# Exploring a nanobody interface, mutant by mutant

The target is a DUF2057 domain-containing protein from Shewanella.

Target sequence: MKTFIKSFVITAGLLLSSLASAATINLPEQLGLQAVNGERDITKPLMLPKGDHLLELRFAEMYASNADDSGQWLRSGPLYLPLSVGDEQLLTLTLPKLYSYDEARRFLKAPKATLSRDGKSDGQVILLDHAAMMAKMAAAH

Starting nanobody: QLQLVESGGGLVQAGGSMRLSCAASRNIVTYVMGWHRQAPGKQRELVAKIFSGNTIYADSVKGRFTISRDNTKNTVYLQMNSLKVEDTAVYYCAAGRFDSGLNYWGQGTQVTVSS

A model of the two together, with the target as the first chain:
């Protein structure tokens, strides 16, 4: 009668995950998160470990000219944000105030957001649309 | 500093397949990654680039070659099918941040396609 010993192997990978620092990422209501590093199964709240990440976002907002107007949705295609996470605990992305459909359309031609780290502004970041992404890829020599 | 090491090259018969790998020394999710090749006596040319699932291919390889990446392994692949003698070259892995040129290059791997 052979007795099999059950072995439980804990990989070094499990131990490393308990030591990783991570930051919470706050997005404005107009920016919907679609993917992180190409992964579409996203857990909320969004927490990202220290290191480089690529966010895929989409803009969506309803604009109406008056109270009787049912409104008009403005939606963008994919917007890509390369994001480096350091030692901060909170990153916040903020959009400028966009009061009209036409103002938002102009904004979407070259969208920029303000990035803050632990409440301190880190300046503006560019949200790359598909055309800008392809142009940067094509220009890379 | 990003370091790139190619592997998987060698000798293959025309019509055959081969997969190249490029191991990166760090996280590559925000890098444009690419493959270039240089045949003897010719200029180095683009083969393929990838960034976040978006790809660019040279016309000469479209439909035969596929670039892909595995971010969990910091590795980029080039699957080469229906190989031709004209595909014989040294293949280089290259990388650059999205807002700069391809500033990091591997040392290359030889691919030889025999008839």
């Amino acid at each position: 009668m052979k007795t099999f010993i059950k072995s439980f192997v804990i990989t070094a990978g499990l131990l490393l995950s308990s030591l990783a620092s991570a930051a919470t990422i706050n997005l404005p209501e107009q920016l919907g998160l679609q993917a992180v590093n190409g992964e579409r199964d996203i857990t909320k709240p969004l927490m990202l470990p220290k290191g480089d990440h690529l966010l895929e976002l989409r803009f969506a907002e309803m604009y109406a000219s008056n109270a009787d107007d049912s409104g008009q949705w403005l939606r963008s295609g994919p917007l890509y944000l390369p994001l480096s996470v350091g030692d901060e605990q909170l990153l916040t992305l903020t959009l400028p105030k966009l009061y009209s459909y036409d103002e938002a359309r102009r904004f979407l031609k070259a969208p920029k957001a303000t990035l803050s780290r632990d409440g301190k502004s880190d300046g503006q970041v560019i949200l790359l649309d598909h055309a800008a992404m392809m142009a940067k890829m094509a220009a890379a020599h | 500093q990003l370091q790139l090491v190619e592997s998987g090259g060698g000798l293959v018969q025309a019509g055959g397949s081969m997969r190249l790998s490029c191991a990166a020394s760090r996280n590559i999710v925000t890098y444009v990654m690419g493959w270039h090749r240089q045949a003897p006596g010719k200029q180095r040319e683009l083969v393929a680039k990838i960034f976040s699932g978006n790809t660019i291919y040279a016309d000469s390889v479209k439909g035969r070659f596929t670039i892909s990446r595995d971010n969990t392994k910091n590795t980029v692949y080039l699957q080469m099918n229906s190989l031709k003698v004209e595909d014989t070259a040294v293949y280089y892995c290259a990388a650059g941040r999205f807002d700069s040129g391809l500033n990091y290059w591997g040392q290359g791997t030889q691919v030889t396609v025999s008839s």

All structures and outcomes here are computed predictions, not laboratory measurements.

## 1. What does N54L do in the binder's CDR2?

Prediction: N54L ranks higher than the starting design. The asparagine only grazes the target, whereas leucine packs against target Y80 and the helical methionines M133, M134 and M137. A nonpolar side chain probably suits this greasy patch better.

Elsewhere, binder S52 meets target L54 and binder D99 gains a salt bridge to target K136, while some CDR1 contacts disappear. This mutant becomes the reference, the design that further changes build on and are compared with.

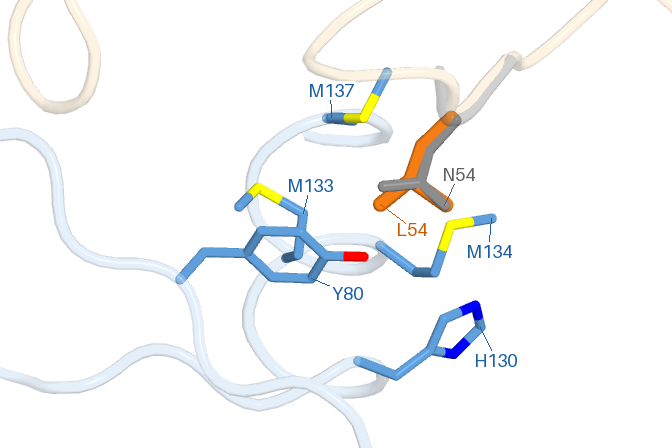
N54L beside target Y80, H130, M133, M134 and M137, with the old side chain gray, the new one orange and target residues blue. In every panel, a dashed line is a polar contact in that particular model; the text counts only contacts that most of the models share.

## 2. How does S52M fare in the same loop?

Prediction: The S52M mutant is predicted to bind more weakly. Methionine keeps serine's contact with target L54 and reaches target N37, but the binder's L54 comes off target Y80. The longer side chain may disturb its neighbor's fit, and S52 stays.

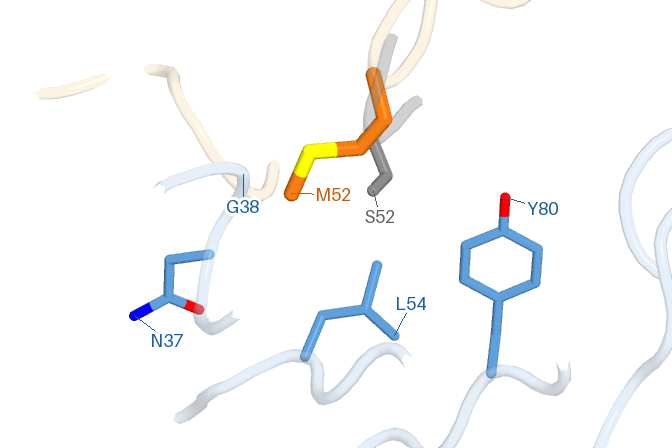
S52M with target N37, G38, L54 and Y80.

## 3. What happens with V29I in CDR1?

Prediction: V29I ranks about level with the reference. Both side chains rest against target N37, so the extra carbon finds no new partner. Valine is kept.

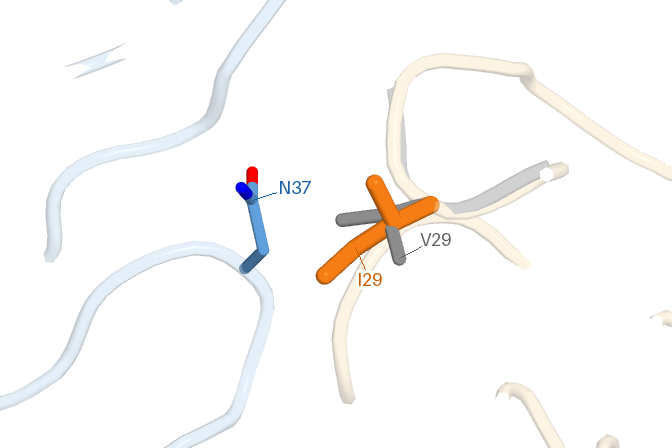
V29I beside target N37, with the old binder laid onto the new pose.

## 4. What does F98D do in CDR3?

Prediction: F98D scores below the reference and is dropped. Phenylalanine lies against target P82, M133 and K136. The mutant cannot be placed reliably, so its contacts are unknown, but a small, charged aspartate seems a poor substitute for that broad nonpolar ring.

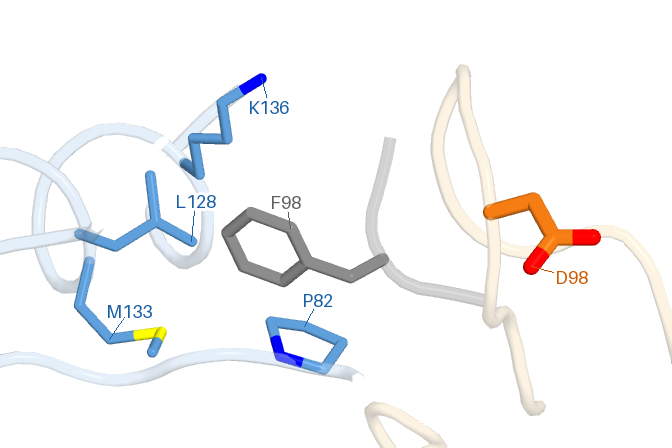
F98D laid onto the earlier design's pose, with target P82, L128, M133 and K136.

## 5. How does S52I compare with serine?

Prediction: With S52I, predicted affinity is lower. Like methionine, isoleucine touches target N37 and L54 while the binder's L54 loses target Y80. The salt bridge from binder D99 to target K136 also goes. Both results suggest that bulk here unsettles the surrounding interface, and serine remains.

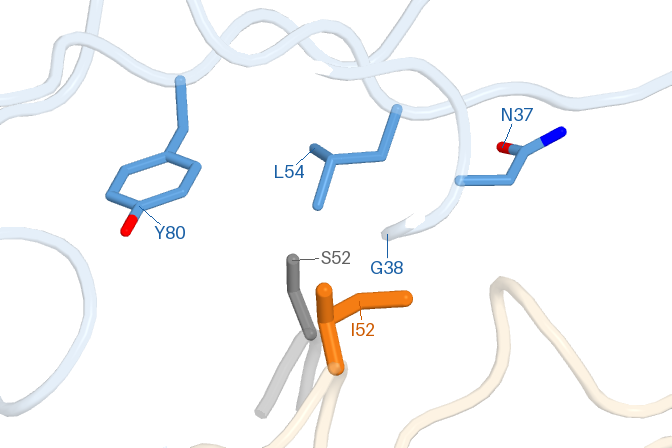
S52I with target N37, G38, L54 and Y80.

## 6. What comes of a negative charge, L54D?

Prediction: L54D is predicted to destabilize the complex. Aspartate hydrogen-bonds to target Y80 and H130 and still touches M133 and M134, but gives up leucine's packing against Y80 and M137. Binder D99 loses its salt bridge too. The new bonds probably do not repay the cost of stripping water from a charge beside methionines. Leucine stays.

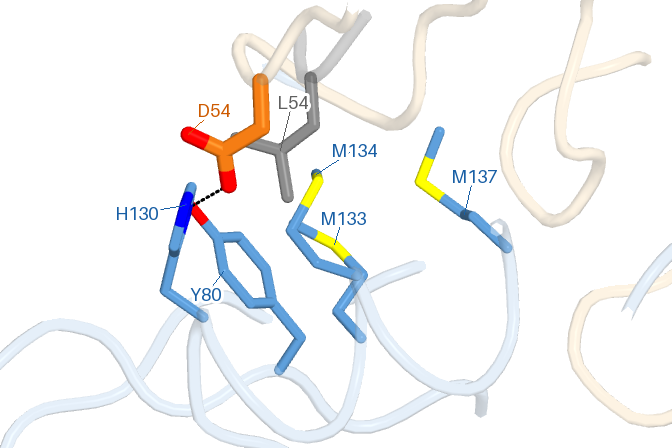
L54D among target Y80, H130, M133, M134 and M137.

## 7. What is the effect of R97W in CDR3?

Prediction: R97W ranks lower, so arginine is retained. It only brushes target D52, and the tryptophan mutant has no dependable modelled position on the target. The contacts do not explain this result.

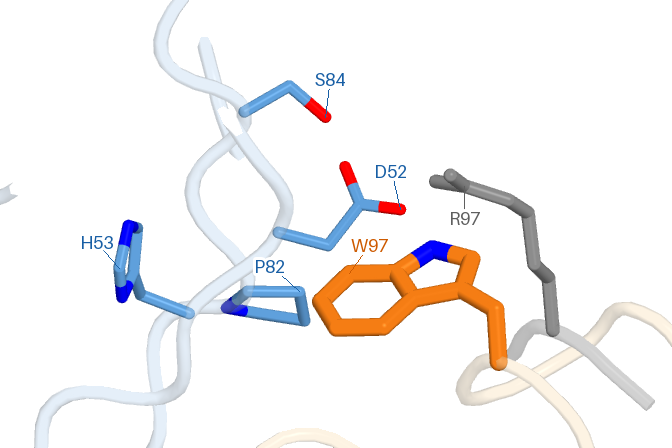
R97W with target D52, H53, P82 and S84.

## 8. Where does T55W rank?

Prediction: T55W scores about the same as the reference. Threonine skims target M134, and tryptophan makes only glancing contact with M134 and M137. This CDR2 position appears to sit at the rim, where bulk adds little. The change is not carried forward.

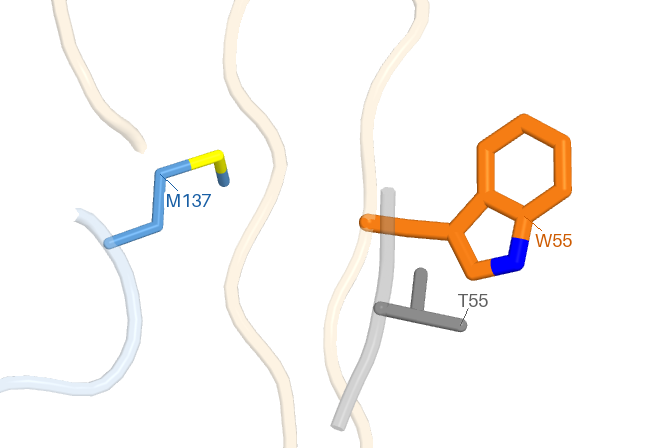
T55W near target M137.

## 9. What does an aromatic ring do, as in L54F?

Prediction: L54F leaves predicted affinity essentially unchanged. Phenylalanine keeps leucine's contacts with target Y80, M133, M134 and M137 and adds target L54 and H130. The patch seems to accept either hydrophobic shape without rewarding the wider reach. The reference keeps leucine.

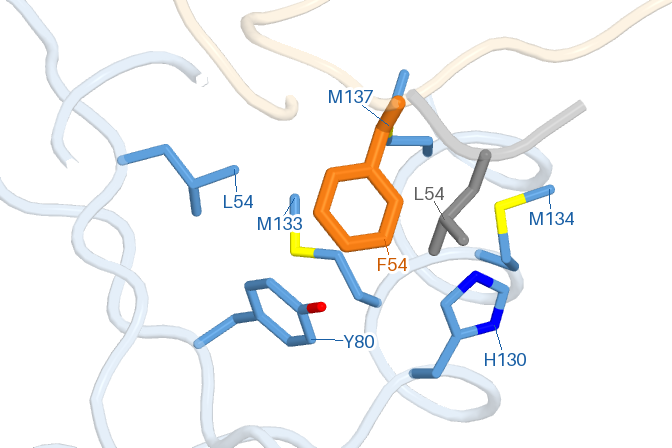
Binder change L54F among target L54, Y80, H130, M133, M134 and M137.

## 10. How do K49T and F98W fare together?

Prediction: The K49T and F98W mutant is predicted to bind more tightly, and it becomes the reference. In CDR2, threonine loses lysine's hydrogen bond to the backbone of target M137 and hardly reaches that residue. Tryptophan keeps phenylalanine's contacts with target P82 and K136, and trades M133 for L128.

Binder V29, T30 and V32 gain packing against target H53, P82 and M137, respectively, while binder S52 leaves target L54 and binder D99 loses its salt bridge. This mutant alone cannot say which change deserves the credit.

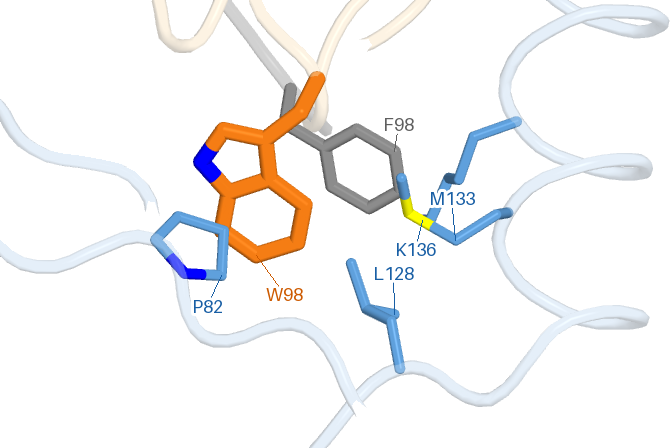
F98W with target P82, L128, M133 and K136.

## 11. What does V29I do in this background?

Prediction: V29I now scores far below the reference and is discarded. Valine touches target N37 and H53, but isoleucine keeps only N37. Binder T30 and S52 lose target P82 and Y80, while binder L46 gains target H141 and binder L102 forms a backbone hydrogen bond with target A140.

These scattered differences suggest that the whole binder shifts. A change that was neutral earlier may no longer fit once position 29 sits against target H53.

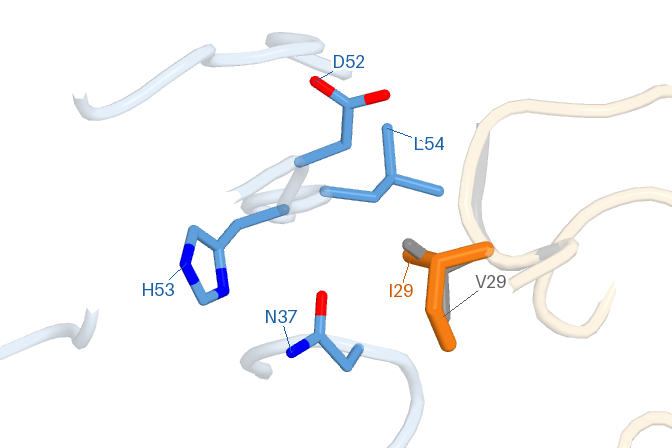
V29I with target N37, D52, H53 and L54.

## 12. What follows from the reversal T49K?

Prediction: T49K is predicted to stabilize the complex. Where threonine scarcely meets target M137, lysine packs along it and hydrogen-bonds to the backbones of M137 and A140. Its long chain and amino tip probably suit the carbonyls at the end of this helix. Binder N27 also regains a hydrogen bond to the backbone of target D52, although binder S52 and L54 lose packing against target Y80 and M137.

This is the new reference. It differs from mutant 1 only by F98W, which points to tryptophan as the source of the gain in mutant 10.

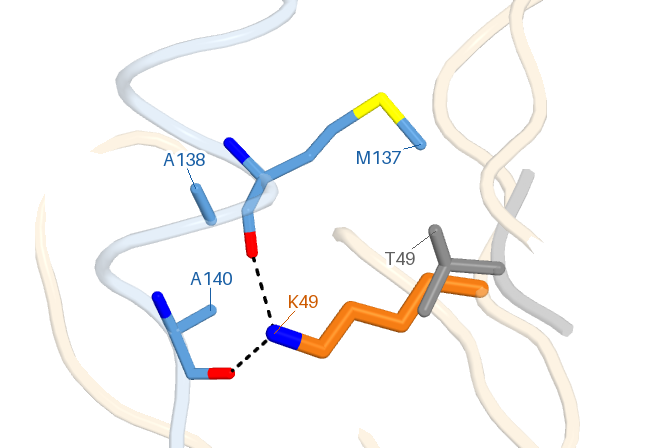
T49K beside target M137, A138 and A140.

## 13. What happens when F51Y is paired with W98T?

Prediction: Together, F51Y and W98T rank far lower, and neither is kept. In the reference, binder F51 presses against target M133 and M137, and binder W98 covers target P82, L128 and K136. The mutant's placement is too uncertain to read contacts from. Losing the large ring could be costly, as F98D suggests, but so could adding a hydroxyl near the methionines.

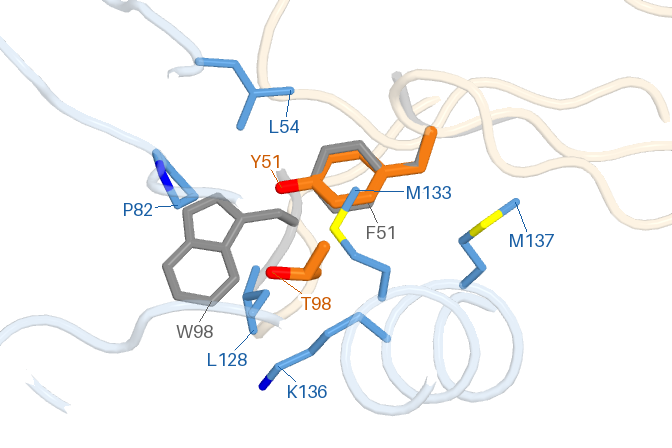
F51Y and W98T laid onto the earlier design's pose, with target L54, P82, L128, M133, K136 and M137.

## 14. How does L54K do alongside T55L?

Prediction: Predicted affinity is lower with L54K and T55L, so the reference stands. Lysine keeps leucine's contacts with target H130, M133 and M134, adds Y80 and M137, and hydrogen-bonds to H130. Binder position 55 stays in marginal contact with target M134 and M137. Charge in a nonpolar patch is a plausible cause, echoing L54D, though the two changes are not separated.

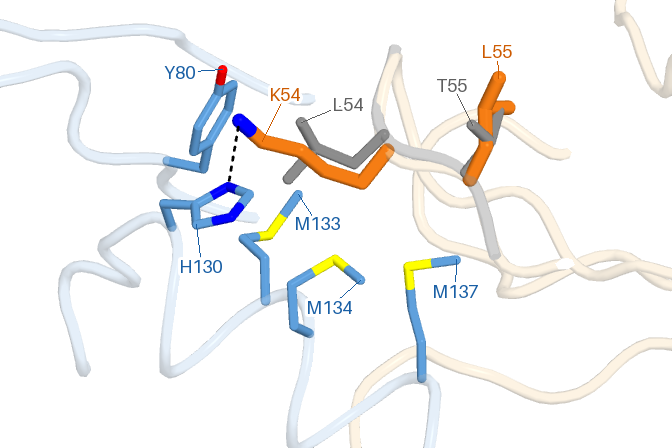
L54K and T55L with target Y80, H130, M133, M134 and M137.

## 15. What does K49W do?

Prediction: The K49W mutant is predicted to bind far more weakly. Tryptophan lies against target M137, A138 and H141, but lysine's hydrogen bonds to the target backbone vanish. Binder N27 loses its bond to target D52, and binder V29 leaves target D52 and H53, which binder T30 now touches. The new packing apparently cannot make up for these losses, and lysine stays.

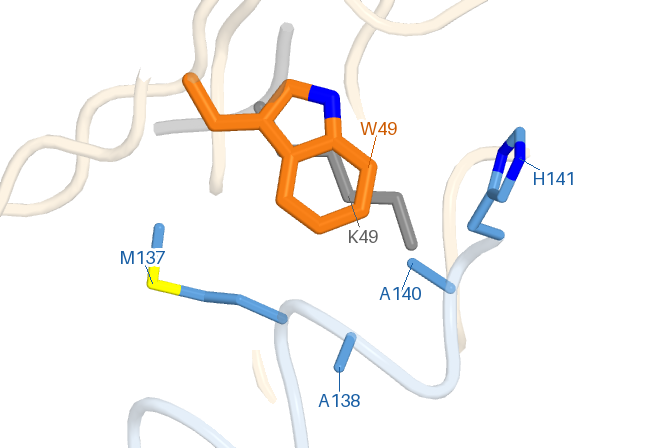
K49W beside target M137, A138, A140 and H141.

## What does this target want from a binder?

The best design is mutant 12, which carries N54L and F98W. It ranks far higher than the start, and its interface is predicted with confidence.

Final nanobody: QLQLVESGGGLVQAGGSMRLSCAASRNIVTYVMGWHRQAPGKQRELVAKIFSGLTIYADSVKGRFTISRDNTKNTVYLQMNSLKVEDTAVYYCAAGRWDSGLNYWGQGTQVTVSS

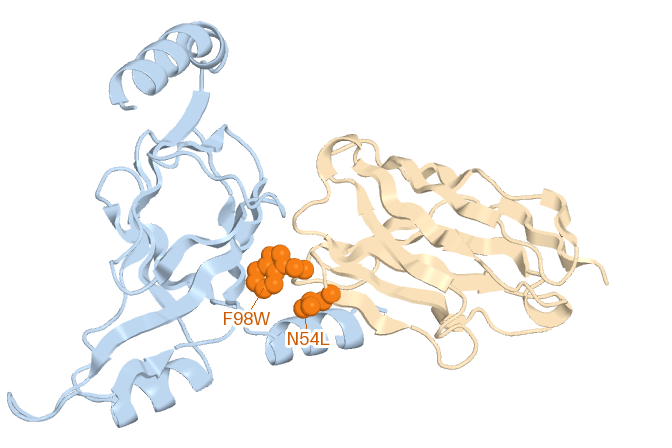
The final complex, with the target pale blue, the binder pale orange and the side chains changed by N54L and F98W as orange spheres.

The predictions favor nonpolar cover for the target's helical M133, M134 and M137, supplied by binder F51, L54 and I56. At position 54, leucine and phenylalanine rank alike. They also favor a large aromatic at binder position 98, with tryptophan the best of those tried, against target P82, L128 and K136. At binder position 49 they prefer lysine, which bonds to the backbone of target M137 and A140.

In CDR1, the favored arrangement has a compact binder V29 against target N37, D52 and H53, with binder N27 bonded to the backbone of D52.

On the binder, the predictions argue against charge at 54, bulky replacements for S52, small polar residues at 98, isoleucine at 29 in the W98 background, and tryptophan at 49 or 97. Several lower-ranked mutants touch additional target residues, so matching the local chemistry appears to matter more than adding contacts.